The target is a WGR domain-containing protein from Sirenicapillariaceae.

Target sequence: MNATITTIRKVTLNFFDPSCNSNKVWIGTVTSDGKFIAEWGRVLEGSHRQSKTKQFPSISQAENELDKKIAEKLGLWLSIHRNR

Starting nanobody, numbered sequentially along the chain: EVQLVESGGGLVQAGGSLRLFCAASGFTLSDYFVAWLRQAPGKRREWVALILENGAPFYADSVKDRFTISRDNAKNTVSLQMNSLKPEDTAIYFCARGDLNGSLLWGQGTQVTVSS

Folding the sequences together gives this model.
Amino acid sequence: MNATITTIRKVTLNFFDPSCNSNKVWIGTVTSDGKFIAEWGRVLEGSHRQSKTKQFPSISQAENELDKKIAEKLGLWLSIHRNR
Amino acid sequence: EVQLVESGGGLVQAGGSLRLFCAASGFTLSDYFVAWLRQAPGKRREWVALILENGAPFYADSVKDRFTISRDNAKNTVSLQMNSLKPEDTAIYFCARGDLNGSLLWGQGTQVTVSS
């Protein structure tokens, strides 16, 4: 019975992708039924956002996936961001 | 004054170990994610290890199982324990802290040289 599904955690990353010379958003969401939902696309309001969902056995495992994706995005972003 | 200062770099033989430190002044480091990156001569900068605000650590495949990133909130530092060092680990190592809104602060870098 899935009468109510709630958001446990939601993270929004806004960043410039130099390979595409574009401003993009990435959104990761963990829900109470153990799903991890990734959404991405242009920063502009868009019906063109893409989405991918993975089901996990627990909320904790979905949160671990969220953290992994955040770290991957941040690591890549830091590798190309000049601040020297 | 807000800054990050790296220390612990140096010359070490292959197979050896070094521990790098990243010390924050002027702000509370535990409020930010912290990353170590490195840049070898003639190569582009690459991330090495990253620790999120919640303490979850992540590593690049090339250093997984050899390097360990840790926070010490009492000392306002993050450290990188580097074991089983290889000549290809030779680089300038930088720490950086940021938040998910894109705020960044970089340290000046510390040289690590691994002799064969």
């Amino acid at each position: 019975m899935n009468a109510t599904i709630t958001t446990i955690r939601k993270v929004t990353l806004n960043f410039f992708d130099p390979s595409c010379n574009s401003n993009k958003v990435w959104i990761g969401t963990v829900t109470s039924d153990g799903k991890f939902i990734a959404e991405w696309g242009r920063v502009l309001e868009g019906s063109h956002r893409q989405s991918k969902t993975k089901q996990f056995p627990s909320i904790s495992q979905a949160e671990n996936e969220l953290d992994k994706k955040i770290a991957e995005k941040l690591g890549l972003w830091l590798s190309i961001h000049r601040n020297r | 004054e807000v800054q990050l200062v790296e220390s612990g770099g140096g010359l070490v033989q292959a197979g050896g170990s070094l521990r790098l430190f990243c010390a924050a002044s002027g702000f509370t480091l535990s409020d930010y994610f912290v990353a170590w990156l490195r840049q070898a001569p003639g190569k582009r900068r690459e991330w090495v290890a990253l620790i999120l605000e919640n303490g979850a650590p992540f590593y690049a495949d090339s250093v997984k199982d050899r390097f360990t990133i840790s926070r010490d909130n009492a000392k306002n530092t993050v450290s990188l324990q580097m074991n089983s060092l290889k000549p290809e680990d030779t680089a300038i190592y930088f720490c950086a802290r940021g938040d998910l809104n894109g705020s960044l602060l970089w340290g000046q870098g510390t040289q690590v040289t691994v002799s064969s």

Every structure and every verdict on binding here comes from computation, and none has been measured.

Q: What happens with isoleucine in place of Leu52, in the nanobody's CDR2 loop?

A: The substitution is expected to hurt. In the starting design, our baseline, Leu52 rests against Asp67 on a target helix. The variant cannot be placed reliably on the target, so its contacts are unknown. Isoleucine is the same size as leucine but branches closer to the backbone, which suggests that shape matters here as well as hydrophobicity.

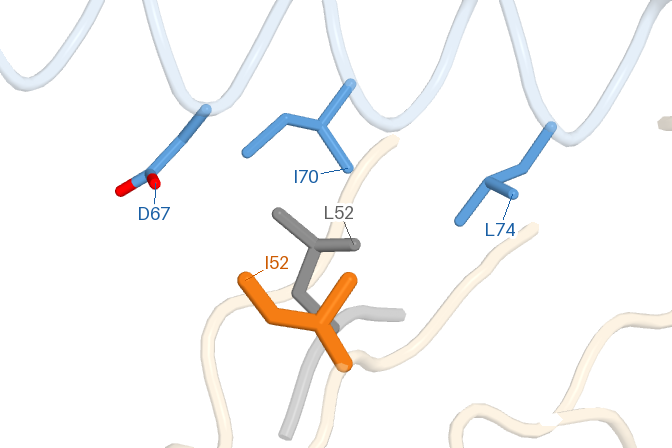
Isoleucine (orange) in place of Leu52 (gray), with target residues Asp67, Ile70 and Leu74 in blue. Each close-up shows one of several predicted models, with close polar atoms joined by dashes; some don't hold up in repeat predictions, and the text doesn't count them.

Q: How does proline fare in place of Leu52?

A: It brings a large predicted loss, with no dependable model of the complex. Proline lacks leucine's reach toward the target's Asp67, and its ring restricts the backbone and removes an amide hydrogen. It may therefore distort CDR2 as well as give up the contact.

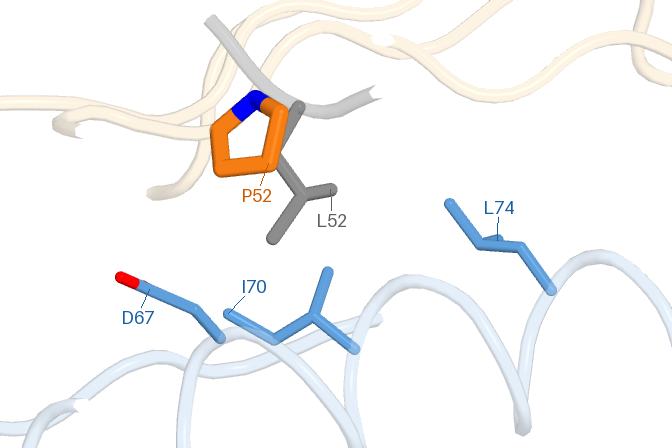
Proline in place of Leu52, with target residues Asp67, Ile70 and Leu74.

Q: What about isoleucine in place of Phe33 in CDR1, together with tyrosine in place of Phe58 in CDR2?

A: The pair is predicted to be deleterious. In the baseline, Phe33 lies against the target's Leu74 and Leu78, while Phe58 covers Asp67, Lys68 and Ala71. The variant's position is uncertain. Isoleucine gives up a broad aromatic face and tyrosine adds a hydroxyl that needs room and a partner, so either could be responsible.

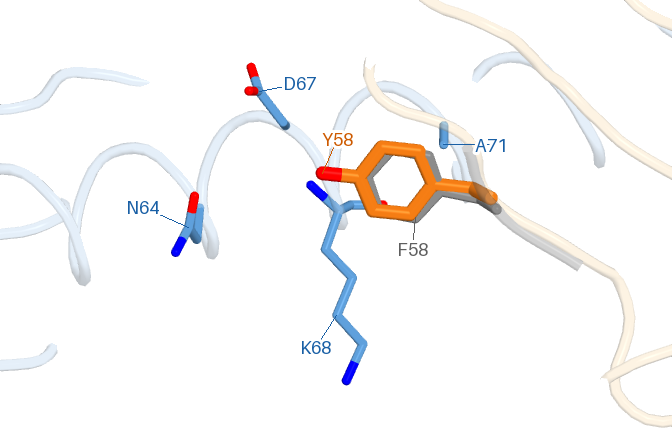
Tyrosine in place of Phe58, with target residues Asn64, Asp67, Lys68 and Ala71.

Q: And proline in place of Phe33, with leucine in place of Phe58?

A: This combination is expected to hurt, and it yields no trustworthy binding arrangement. Both rings that lay along the target's helical surface become smaller aliphatic groups. Poorer coverage from the target's Asp67 to Leu78 is a plausible cause, though the effects of the two substitutions cannot be separated.

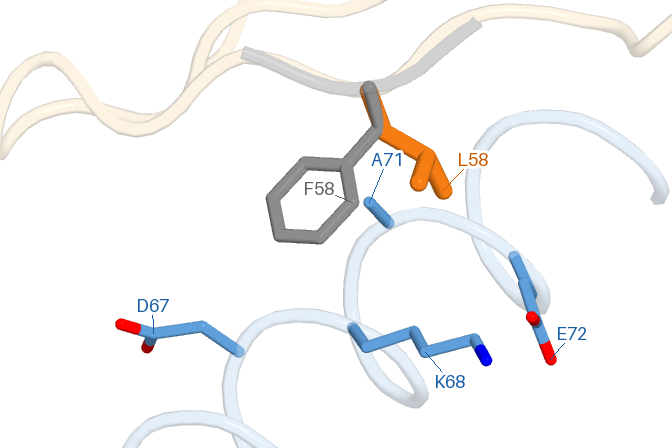
Leucine in place of Phe58, with target residues Asp67, Lys68, Ala71 and Glu72.

Q: What does serine do in place of Ala56, in CDR2?

A: It is predicted to be neutral. Alanine only grazes the target's Asp67, and serine does the same, with no hydrogen bond appearing for its hydroxyl. Elsewhere, the nanobody's Phe33 loses contact with the target's Leu78, at no evident cost. The baseline keeps alanine.

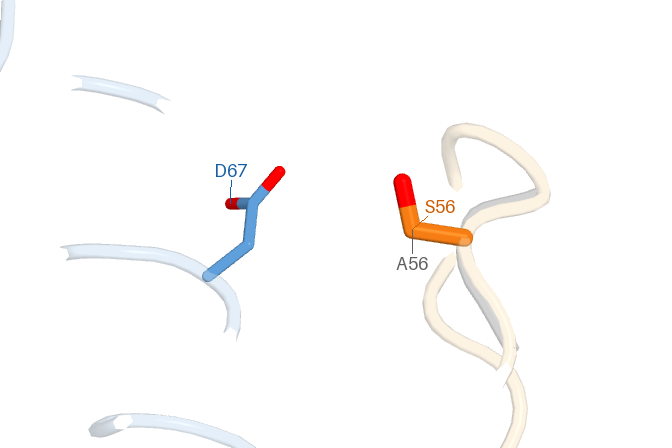
Serine in place of Ala56, with target residue Asp67.

Q: What follows from asparagine in place of Asp31 in CDR1, plus aspartate in place of Asn54 in CDR2?

A: Together they are expected to hurt badly. The nanobody's Asp31 has no consistent partner on the target, but Asn54 hydrogen-bonds to the target's Asp67. The variant finds no reliable placement. Aspartate would replace a hydrogen-bond donor with a negative charge facing another negative charge, making position 54 the likelier culprit, although neither substitution is tested alone.

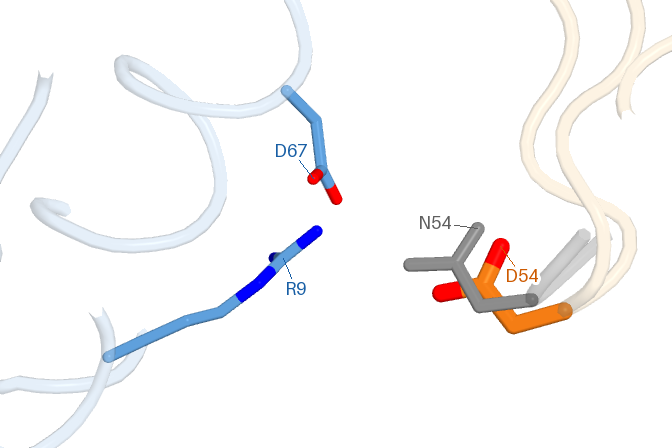
Aspartate in place of Asn54, with the variant laid onto the baseline's pose and target residues Arg9 and Asp67 drawn.

Q: How does tryptophan do in place of Phe58?

A: The result is a predicted loss. Phenylalanine fits against the target's Asp67, Lys68 and Ala71, whereas the tryptophan variant has no well-defined position. The larger double ring may be hard to accommodate against the helix, so being aromatic is apparently not enough.

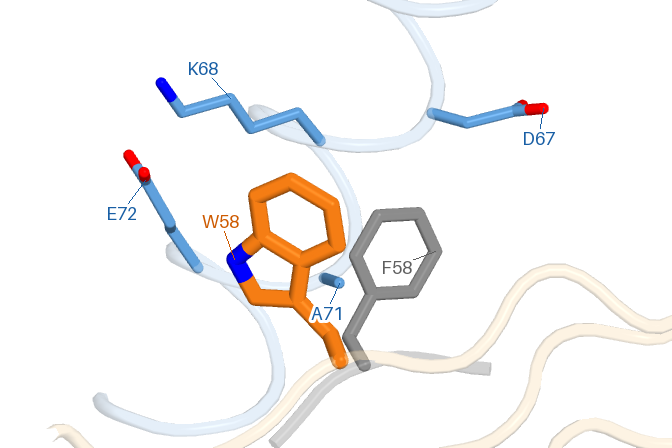
Tryptophan in place of Phe58, with target residues Asp67, Lys68, Ala71 and Glu72.

Q: And lysine in place of Phe58?

A: Lysine is predicted to be deleterious, leaving the geometry of the complex in doubt. It could in principle pair with the target's Asp67, but Lys68 is nearby too, and a flexible charged chain is a poor cover for Ala71. Taken with the other variants at 58, this suggests that the site favors a flat, nonpolar ring of phenylalanine's size.

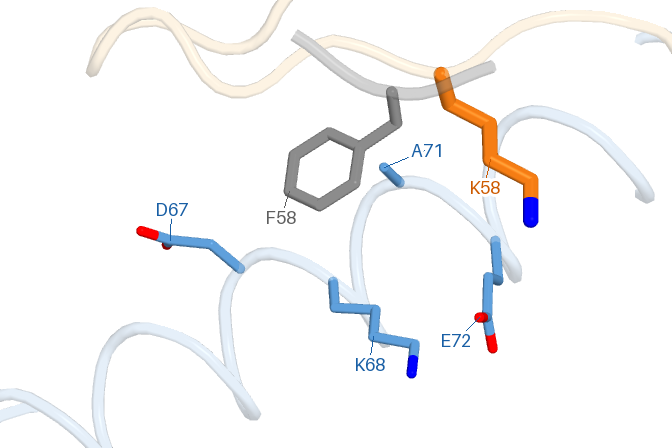
Lysine in place of Phe58, with target residues Asp67, Lys68, Ala71 and Glu72.

Q: What comes of tryptophan in place of Leu50 in CDR2, with methionine in place of Leu100 in CDR3?

A: A large loss is predicted. In the baseline, Leu50 touches the target's Ala71 and Leu74, and Leu100 meets Leu74 and the strand residue Leu13. No credible complex emerges for the variant. Tryptophan may crowd the helix, and methionine exchanges a branched side chain for a more flexible one, but the share of each is unknown.

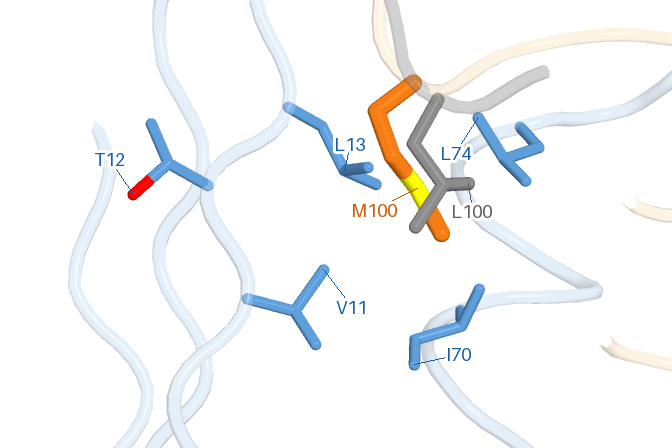
Methionine in place of Leu100, with target residues Val11, Thr12, Leu13, Ile70 and Leu74.

Q: What about methionine in place of Gly102 and aspartate in place of Leu104, both in CDR3?

A: The pair is predicted to be beneficial, and this variant becomes the baseline. Gly102 only brushes the target's Trp77, whereas Met102 reaches Leu13, Phe15, Leu74 and Trp77, a hydrophobic patch where strand meets helix. Leu104 lay against the target's Trp77, Leu78 and His81, and Asp104 retains only Leu78.

The nanobody's Leu100 also loses the target's Leu74. It now rests on Val11 and Leu13, with a backbone-to-backbone hydrogen bond to Asn14. Burial of the methionine is an appealing explanation for the gain, but this variant cannot tell us what each substitution contributes.

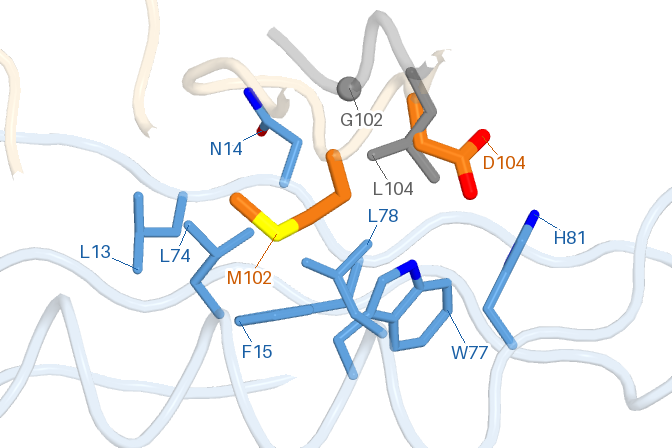
Methionine in place of Gly102 and aspartate in place of Leu104, with target residues Leu13, Asn14, Phe15, Leu74, Trp77, Leu78 and His81.

Q: How does histidine in place of Leu50 fare alongside isoleucine in place of Leu100?

A: These are expected to hurt a great deal, and the variant cannot be positioned with any certainty. Histidine would bring a polar ring to the nonpolar surface of the target's Ala71 and Leu74. Isoleucine would move a branch next to the stretch of CDR3 backbone that bonds to the target's Asn14. Either might disturb the fit.

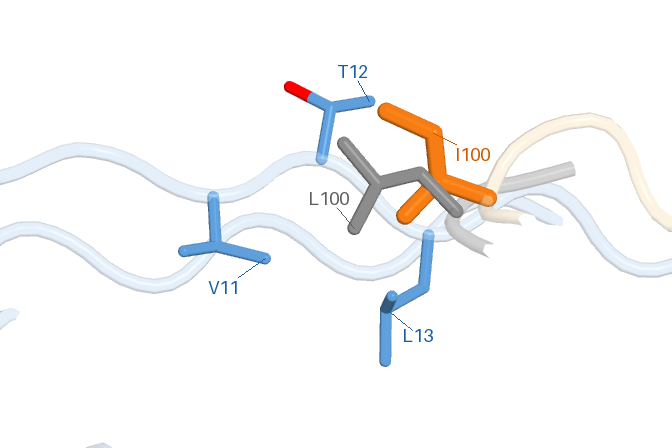
Isoleucine in place of Leu100, with target residues Val11, Thr12 and Leu13.

Q: What happens with tyrosine in place of Leu100?

A: This is a predicted gain, and the baseline takes on Tyr100. Tyrosine keeps leucine's contacts with the target's Val11 and Leu13 and the backbone hydrogen bond to Asn14, while extending to Ile70 and Leu74 on the helix. The nanobody's Met102 no longer touches Leu13. The ring seems to span the gap between strand and helix better than leucine does, and since it is the only substitution, the credit belongs to it.

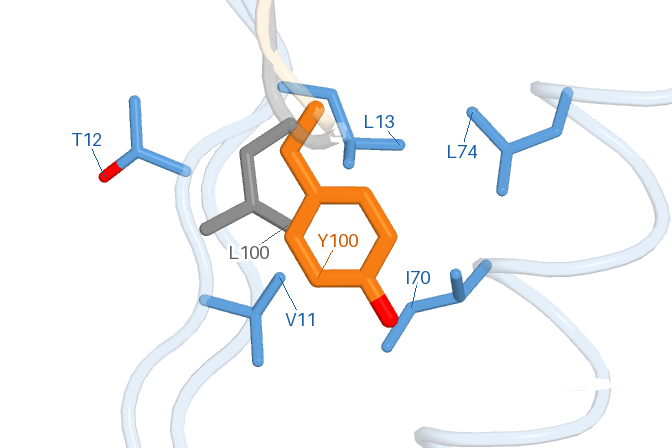
Tyrosine in place of Leu100, with target residues Val11, Thr12, Leu13, Ile70 and Leu74.

Q: What about arginine in place of Leu52, with proline in place of Tyr100?

A: The combination is predicted to be strongly deleterious, and no reliable contacts can be read from it. Arginine might seem a natural partner for the target's Asp67, but it is much longer and more polar than the leucine resting there. Proline removes the ring spanning the target's Val11, Leu13, Ile70 and Leu74, and could disrupt the backbone pairing with Asn14. Both are plausible sources of the loss.

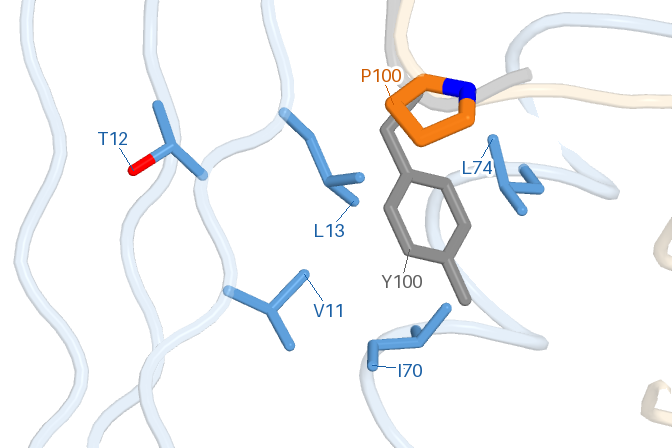
Proline in place of Tyr100, with target residues Val11, Thr12, Leu13, Ile70 and Leu74.

Q: What does glutamine do in place of Glu53, in CDR2?

A: No real change is predicted. Neither side chain makes a lasting contact with the target, which may be why removing the charge matters so little. The baseline stays as it is.

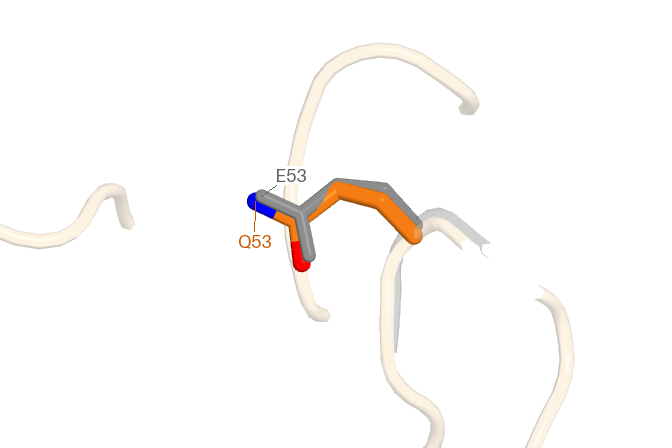
Glutamine in place of Glu53, with no target residue close enough to draw.

Q: And glutamine in place of Glu53 together with asparagine in place of Ser103, in CDR3?

A: This pair is expected to help, and both substitutions enter the baseline. Position 53 still has no regular partner. Ser103 had none either, and Asn103 makes only glancing contact with the target's Arg84. Because glutamine alone was neutral, the gain points to asparagine or to the combination, but the contacts do not explain it.

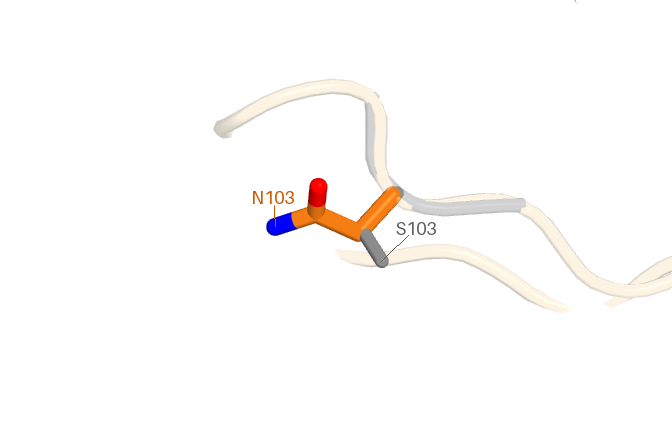
Asparagine in place of Ser103, with no target residue close enough to draw.

Q: What happens with leucine in place of Tyr100 and glycine in place of Met102, the residues these positions started with?

A: Reverting them gives a predicted loss. Leu100 retains the target's Leu13 and Leu74 and the backbone bond to Asn14, but lacks tyrosine's contacts with Val11 and Ile70. Gly102 forms its own backbone hydrogen bond with Asn14, yet gives up methionine's hold on Phe15, Leu74 and Trp77. The added bond apparently does not make up for the hydrophobic contact lost across the two positions.

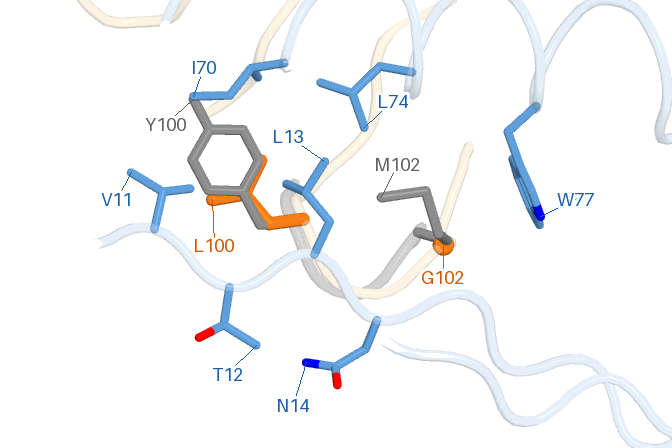
Leucine in place of Tyr100 and glycine in place of Met102, with target residues Val11, Thr12, Leu13, Asn14, Ile70, Leu74 and Trp77.

Q: How does leucine fare in place of Met102?

A: It is expected to hurt. Leucine touches the same target residues as methionine, namely Phe15, Leu74 and Trp77, so the contacts alone do not account for the difference. Methionine's unbranched chain and polarizable sulfur may settle more closely against the aromatic rings.

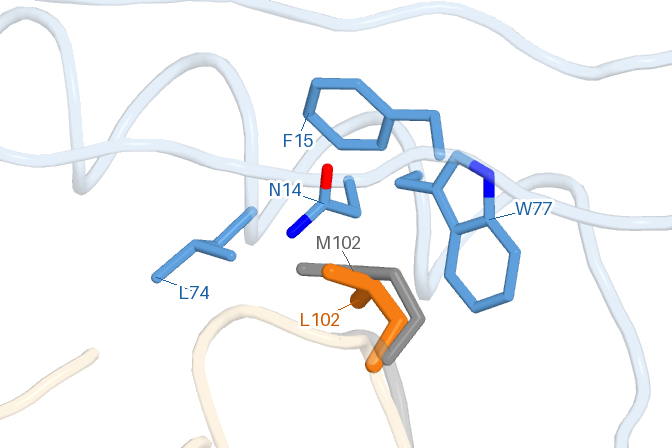
Leucine in place of Met102, with target residues Asn14, Phe15, Leu74 and Trp77.

The best design overall carries Gln53, Tyr100, Met102, Asn103 and Asp104. It shows a large predicted gain over the starting nanobody, and its interface is modelled with confidence.

Final sequence: EVQLVESGGGLVQAGGSLRLFCAASGFTLSDYFVAWLRQAPGKRREWVALILQNGAPFYADSVKDRFTISRDNAKNTVSLQMNSLKPEDTAIYFCARGDYNMNDLWGQGTQVTVSS

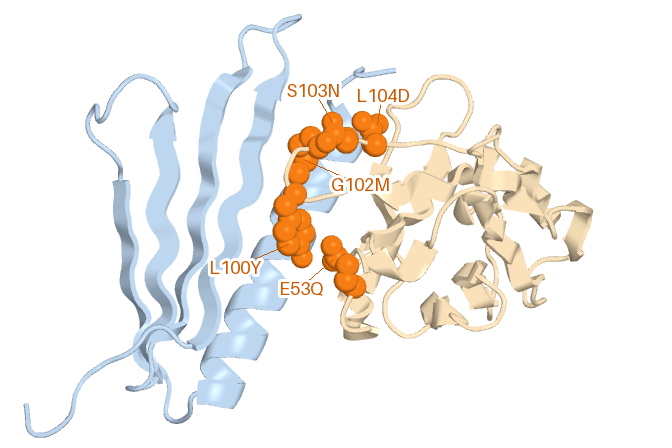
The whole final complex, with the target in pale blue, the nanobody in pale orange and the side chains that differ from the start as orange spheres.

The predictions favor a binder that covers the target's helical surface from Asp67 to Ser79 and also reaches the strand from Val11 to Phe15. CDR3 joins these surfaces. Tyrosine is favored at 100, spanning the target's Val11, Leu13, Ile70 and Leu74, and methionine at 102, against Phe15, Leu74 and Trp77. The backbone of Tyr100 hydrogen-bonds to the target's Asn14, which also bonds to the nanobody's Asn101.

Along the helix, the favored design keeps phenylalanine at 33 and 58, leucine at 50 and 52, and asparagine at 54 as a hydrogen-bond partner for the target's Asp67. The evidence is most direct for 52 and 58, since the others changed only in pairs. The framework takes part too, though it was never varied. Its Leu37 and Trp106 meet the target's Leu78, Trp47 lies against Gly75 and bonds to the backbone of Ser79, and Arg45 bonds to the backbone of Leu78 and His81. Small changes at binder positions 53 and 56 appear tolerated, while Asn103 and Asp104 accompany predicted gains without a clear role of their own.

The predictions argue against isoleucine or proline at 52, tryptophan or lysine at 58, and leucine at 100 or 102. Paired substitutions also suggest avoiding a bulky or polar ring at 50, proline at 100 and a negative charge facing the target's Asp67. On this target, the shape of a hydrophobic side chain appears to matter as much as its being hydrophobic.